# Side-chain changes in a minibinder against an alpha-D-phosphohexomutase domain protein

The target is the alpha-D-phosphohexomutase C-terminal domain-containing protein of Aphanomyces astaci.

Target sequence: MVNIGVCAAAVFAEMATQLKKDGGGTVYMHLQQLYATYGHFVTQNHYVKCYSPSTVQLIFDRLRNQGHYWHVVANKYAIKSIRDLSTGFDSAQPDCRAVLPQSSEMITYSFANGVVATLRTSGTEPKLKYYVESPGGQGLTRQQVADALQLQVAAIIHEMLQPELHHLERP

Starting binder sequence: GALRAEAREALDYFRKVIDFMRETIRKAPSPGLQAILDGAEASYREHEARFRAAASEELVDNIFLATLRFFDRFLAERKRLQ

Predicted starting complex, target first:
Amino acid sequence: MVNIGVCAAAVFAEMATQLKKDGGGTVYMHLQQLYATYGHFVTQNHYVKCYSPSTVQLIFDRLRNQGHYWHVVANKYAIKSIRDLSTGFDSAQPDCRAVLPQSSEMITYSFANGVVATLRTSGTEPKLKYYVESPGGQGLTRQQVADALQLQVAAIIHEMLQPELHHLERP
Amino acid sequence: GALRAEAREALDYFRKVIDFMRETIRKAPSPGLQAILDGAEASYREHEARFRAAASEELVDNIFLATLRFFDRFLAERKRLQ
Repeated sequence: MVNIGVCAAAVFAEMATQLKKDGGGTVYMHLQQLYATYGHFVTQNHYVKCYSPSTVQLIFDRLRNQGHYWHVVANKYAIKSIRDLSTGFDSAQPDCRAVLPQSSEMITYSFANGVVATLRTSGTEPKLKYYVESPGGQGLTRQQVADALQLQVAAIIHEMLQPELHHLERP
Repeated sequence: GALRAEAREALDYFRKVIDFMRETIRKAPSPGLQAILDGAEASYREHEARFRAAASEELVDNIFLATLRFFDRFLAERKRLQ
């Protein structure tokens, strides 16, 4: 949360500086125009604990579905593209090969509604981490974006990580 | 400890992504791509300095997010140049 929020604030601060150089209005008024145009970025960065490497394997094997990656979450959130940096698969590339260097377990889902979720493991901590970011939408308040994101994150955790089935600890 | 090891892993991955950017630019130089690489290098050095002072969950998250954001900017710029 703080991490993506800090990044978003830095981006908006850079944009505000550019607008002042153009000699227009107040920083506040230009930020409101940027929010109206680009939406409010909201993030949720958390993790669940998993002390079993074999359970981590089961979770990611299910997500990969033998190469037939799932394309919807909770029968509601359609996935537009998938980038799996462990296998090198990237459905957004013409040849389905990821451009980024391969990494240990890391899958990024780009949803049709603009949300981007990255699920990864730590090589050194018993954690399954998730980074979920919403760009918001035109006319939506920050709270509306955050509320919608919270529902989608809950669906991701419940269906993709399955913490009750796998006995994952939610800190 | 364990957070320091995780932060090191994140920095190592950031380095790999930066190396990919540098090799791509070597084959097809571009001022726009170079500017993104320069920003990524500066970001890497800043996070490495913070790592030397202390490791935290926030630092680990920041390193991975920086890596992904710089890479996505790099890909977008490369596509624009096509």

All effects on binding are estimated from computed structures, and none has been tested by experiment.

1. The mutation p.Asn62Glu leaves predicted affinity about where it is in the starting design. Neither side chain at this helix 3 position makes steady contact with the target, so the added charge has no evident partner. The start remains the best design so far.

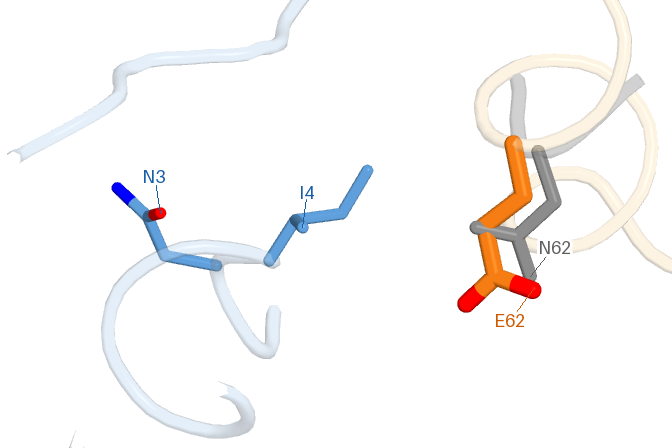
The site of p.Asn62Glu, with the old side chain in gray, the new one in orange, and target Asn3 and Ile4 in blue. The close-ups each come from a single predicted structure, whose polar contacts are dashed; some don't hold up in repeat predictions, and the text doesn't count them.

2. With p.Phe71Ala, in helix 3, the modelled interaction gets much stronger. Phenylalanine lies against target loop residues Val99 and Leu100, whereas alanine reaches only Leu100. Binder Phe20 and Leu75 now also meet that leucine, although binder Val17 loses it. The bulky ring may have kept its neighbours from settling around the loop. This variant becomes the best design so far.

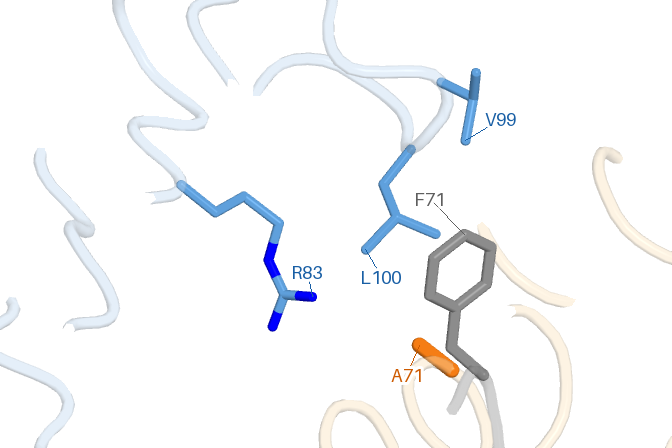
Mutation p.Phe71Ala, with target Arg83, Val99 and Leu100.

3. Predicted affinity decreases sharply with p.Val60Ala + p.Asp61Leu + p.Asp72Glu, all in helix 3. Leucine at 61 touches target Asn45 and Tyr131, but forfeits aspartate's salt bridge to target Lys129 and hydrogen bond to Tyr131. Position 60 loses only a marginal contact, and glutamate at 72 keeps the bridge to target Arg83. The polar losses at 61 are a plausible cause, though no mutation is isolated.

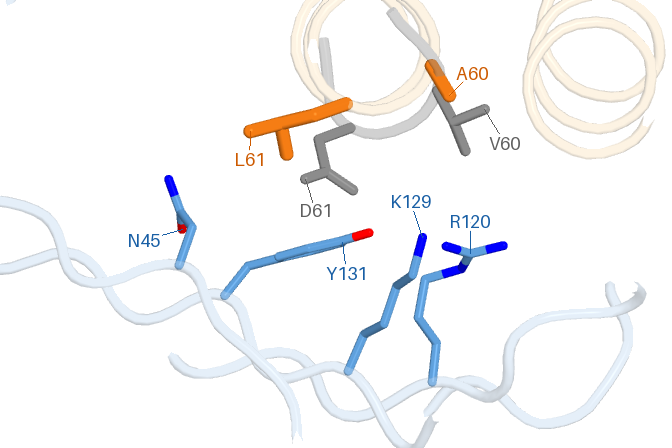
Mutations p.Val60Ala + p.Asp61Leu, with target Asn45, Arg120, Lys129 and Tyr131.

4. For p.Leu3His + p.Glu57Phe + p.Asp61Phe, the predicted effect is strongly negative. Binder position 3 only grazes the target either way. The acids at 57 and 61 pair with the target's Lys127 and Lys129 patch, while the replacement rings rest against target residues including His46, Tyr47 and Tyr131. Aromatic contact seems a poor substitute for charge pairing here.

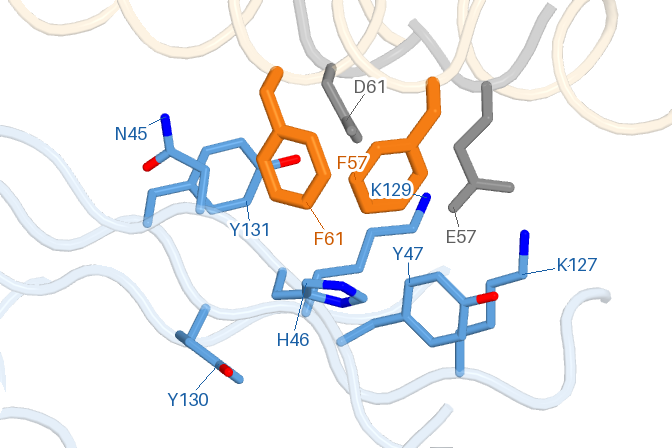
Mutations p.Glu57Phe + p.Asp61Phe, with target His46, Tyr47, Lys127, Lys129 and Tyr131.

5. The variant p.Ala2Pro + p.Tyr13Leu + p.Ala49Arg has a neutral predicted effect and is not kept. Proline preserves the backbone hydrogen bond to target Thr124, and position 49 in helix 2 stays out of contact. In helix 1, leucine loses tyrosine's hydrogen bond to the backbone of target Pro101 but still meets target Ser103 and Met106, suggesting that the bond is dispensable in this combination.

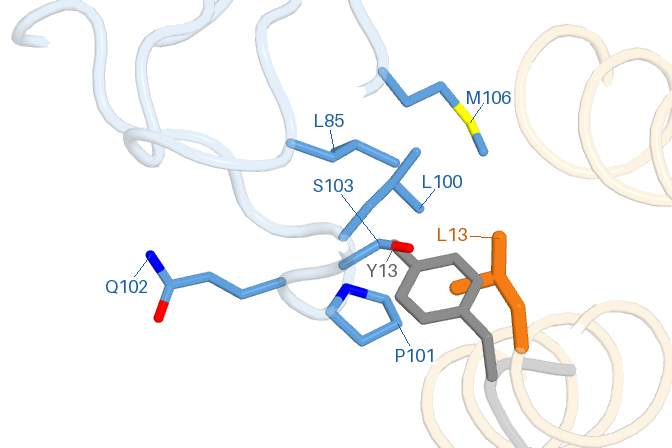
Mutation p.Tyr13Leu, with target Pro101, Ser103 and Met106.

6. On its own, p.Asp61Trp makes the modelled interaction weaker. The indole contacts target Asn45, His46 and Tyr131, but the salt bridge to target Lys129 and the hydrogen bond to Tyr131 disappear. Contacts at the start of binder helix 1 also rearrange. The position appears to suit a small acid better than a large ring.

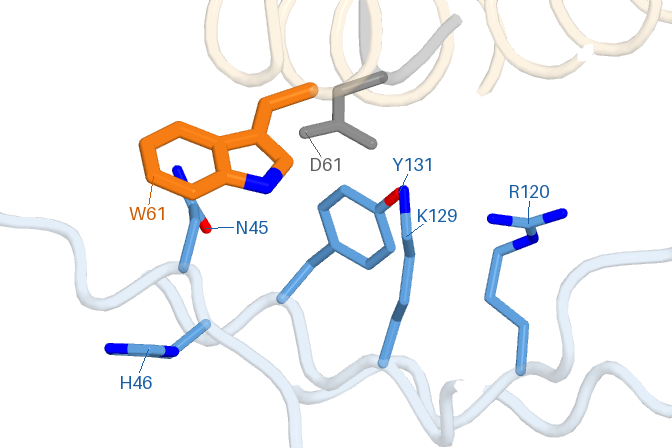
Mutation p.Asp61Trp, with target Asn45, His46, Lys129 and Tyr131.

7. Combining p.Glu9Asn + p.Asp72Gln + p.Leu75Tyr greatly decreases predicted affinity. Binder position 9 has little contact to lose, but neutral glutamine at 72 gives up the salt bridge to target Arg83. Tyrosine at 75 keeps leucine's loop contacts and adds a hydrogen bond to the backbone of target Leu100. The lost charge or the extra bulk could be responsible.

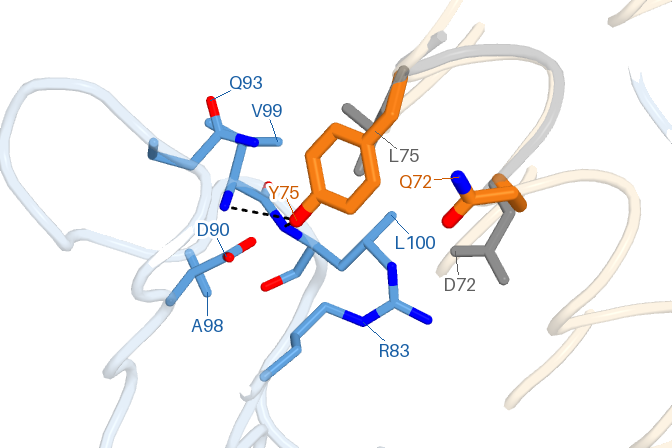
Mutations p.Asp72Gln + p.Leu75Tyr, with target Arg83, Val99 and Leu100.

8. With p.Tyr13Phe + p.Lys16Leu + p.Asp72Glu, the modelled interaction gets much weaker. Removing the tyrosine hydroxyl removes its hydrogen bond to target Pro101, while position 16 still touches that proline and position 72 still pairs with target Arg83. The binder also shifts on the target. Since variant 5 tolerates losing the same bond, the contacts alone do not explain so large a drop.

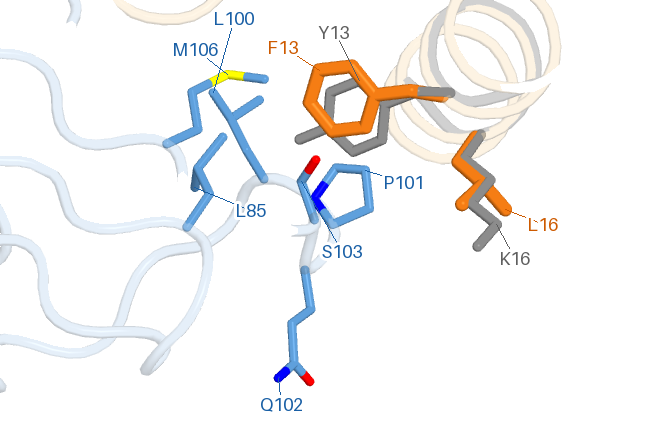
Mutations p.Tyr13Phe + p.Lys16Leu, with target Leu85, Pro101, Ser103 and Met106.

9. Predicted affinity is essentially unchanged by p.Arg73Asn. Although this helix 3 position is next to binder Asp72, neither arginine nor asparagine engages the target steadily. The mutation is not carried forward.

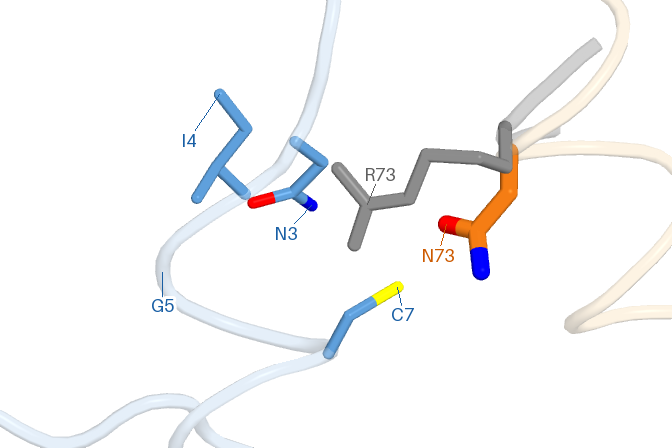
Mutation p.Arg73Asn, with target Asn3, Ile4, Gly5 and Cys7.

10. After p.Leu68Gly, the modelled interaction is about as strong as before. Removing this helix 3 side chain ends its contact with target Thr118, which suggests that the contact contributes little. The best design so far keeps leucine.

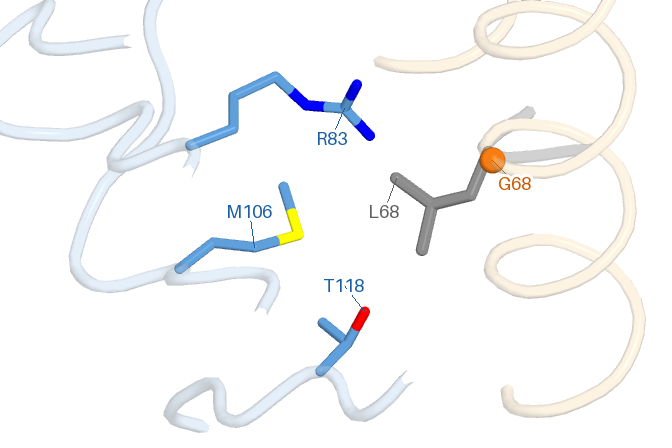
Mutation p.Leu68Gly, with target Arg83, Met106 and Thr118.

11. The predicted effect of p.Val17Arg, in helix 1, is negative. Arginine keeps valine's contact with target Pro101 and hydrogen bonds to its backbone, but binder Tyr13 loses its own bond there. Binder Ala2 also loses its bond to target Thr124, and binder Glu6 its bridge to target Arg120. The long side chain may disturb the helix's fit while merely replacing an existing bond.

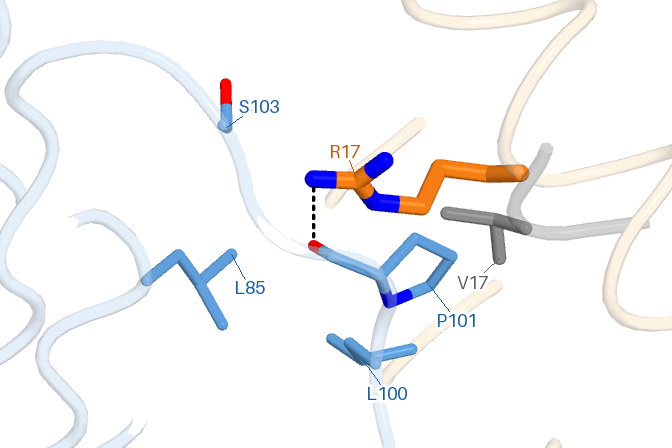
Mutation p.Val17Arg, with target Leu85, Leu100, Pro101 and Ser103.

12. Together, p.Glu6Arg + p.Ala71Ser + p.Arg73Lys decrease predicted affinity. Glutamate at 6, in helix 1, pairs with target Arg120 and hydrogen bonds to target Ser122. Arginine pairs with target Glu125 instead, but brings positive charge close to target Lys127 and Lys129. Repulsion is a likely contributor, though serine at 71 also places a polar group against target Leu100. Position 73 remains out of contact.

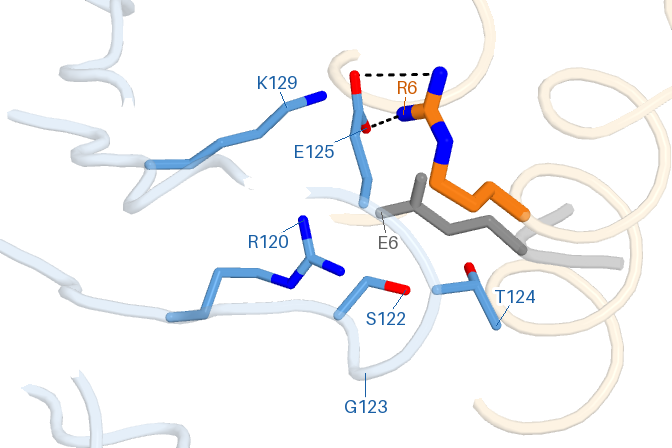
Mutation p.Glu6Arg, with target Arg120, Ser122, Glu125 and Lys129.

13. The mutation p.Leu68Met makes little difference to predicted affinity and is set aside. Methionine trades leucine's contact with target Thr118 for glancing ones with target Arg83, Leu100 and Met106. As with glycine, the position looks tolerant. Binder Glu6 switches from target Arg120 to Lys127, so losing that Arg120 bridge is not always costly.

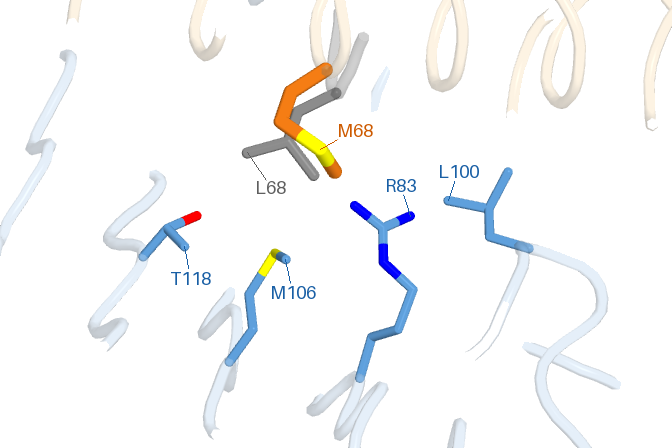
Mutation p.Leu68Met, with target Arg83, Leu100, Met106 and Thr118.

14. For p.Asp61Gly + p.Arg73Trp + p.Leu75Glu, the modelled interaction gets weaker. Glycine cannot make aspartate's polar contacts with target Lys129 and Tyr131. Glutamate at 75 sets a charge against target Val99 and loses target Leu100, while tryptophan at 73 finds no steady partner. The binder changes position, and the losses at both 61 and 75 may contribute.

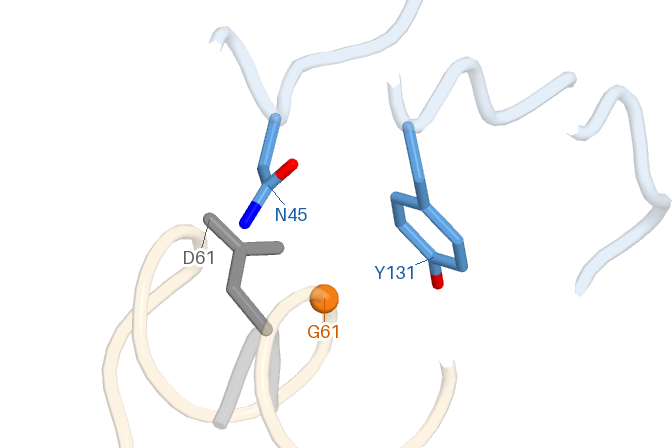
Mutation p.Asp61Gly, with target Asn45 and Tyr131 and the old binder superimposed on the new pose.

15. With p.Glu6Ser + p.Val60Glu + p.Phe64Tyr, predicted affinity increases. Where valine at 60 only brushes target Arg120, glutamate forms salt bridges with target Arg120 and Lys129, despite the like charge of target Glu125 nearby. Serine at 6 gives up the Arg120 bridge but hydrogen bonds to target Ser122 and Thr124. Tyrosine at 64 keeps the ring's contacts with target Met106 and Arg120 and adds Tyr131. Helix 3 seems to take over charge pairing from helix 1, although no single mutation can be credited. This becomes the best design so far.

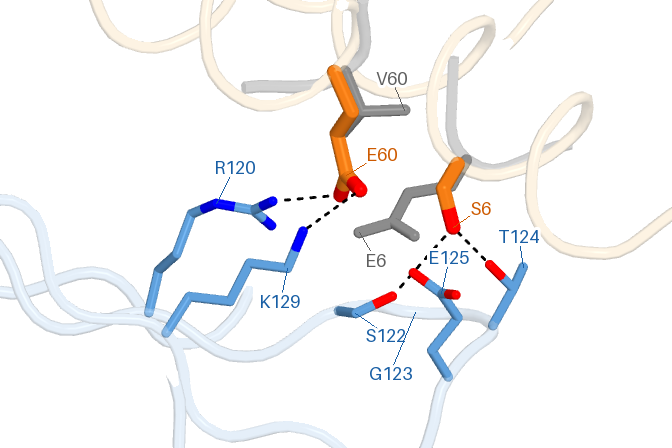
Mutations p.Glu6Ser + p.Val60Glu, with target Arg120, Ser122, Thr124, Glu125 and Lys129.

16. Adding p.Ala2Asp, at the start of helix 1, has a neutral predicted effect. The backbone hydrogen bond to target Thr124 persists, as it does with proline, which probably explains why the side chain matters little. Alanine is retained.

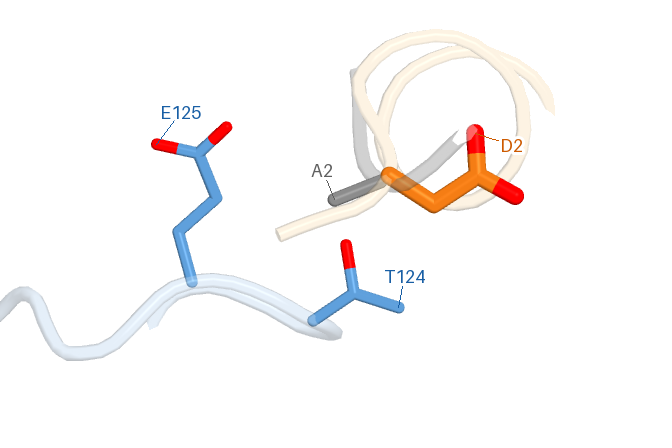
Mutation p.Ala2Asp, with target Thr124 and Glu125.

The best design overall is variant 15, which carries p.Glu6Ser + p.Val60Glu + p.Phe64Tyr + p.Phe71Ala. Its predicted affinity is far higher than that of the start, and its interface is modelled with confidence.

Final binder sequence: GALRASAREALDYFRKVIDFMRETIRKAPSPGLQAILDGAEASYREHEARFRAAASEELEDNIYLATLRFADRFLAERKRLQ

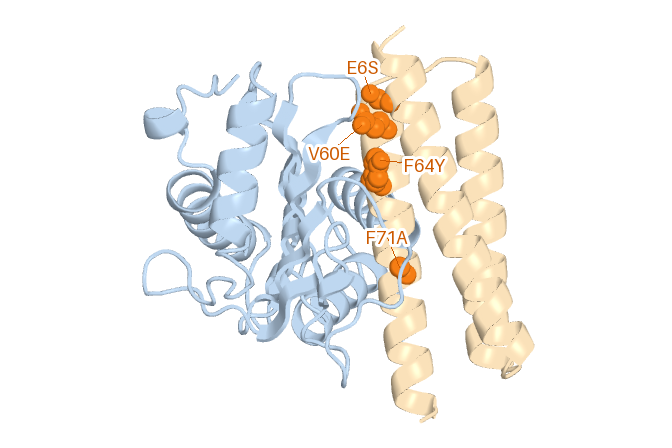
The final complex, with the target in pale blue, the binder in pale orange, and side chains that differ from the start as orange spheres.

The predictions favour a binder that presents acids to the target's basic strand residues. Binder Glu57, Glu60 and Asp61 face the cluster of target Arg120, Lys127 and Lys129, while binder Asp72 pairs with target Arg83. Every variant replacing Asp61 or Asp72 has lower predicted affinity, though only position 61 is changed alone. Nearby, the favoured combination has a small hydrogen-bonding residue at binder position 6 and an aromatic ring at 64.

Around the target's Val99 to Pro101 loop, the models favour largely nonpolar contact from binder Tyr13, Val17, Phe20 and Leu75, with a small alanine at 71. Binder positions 2, 62, 68 and 73 appear tolerant. The changes to avoid, on these predictions, are a bulky ring at 71, arginine at 17, probably a positive charge at 6, and trading the interface acids for hydrophobic surface.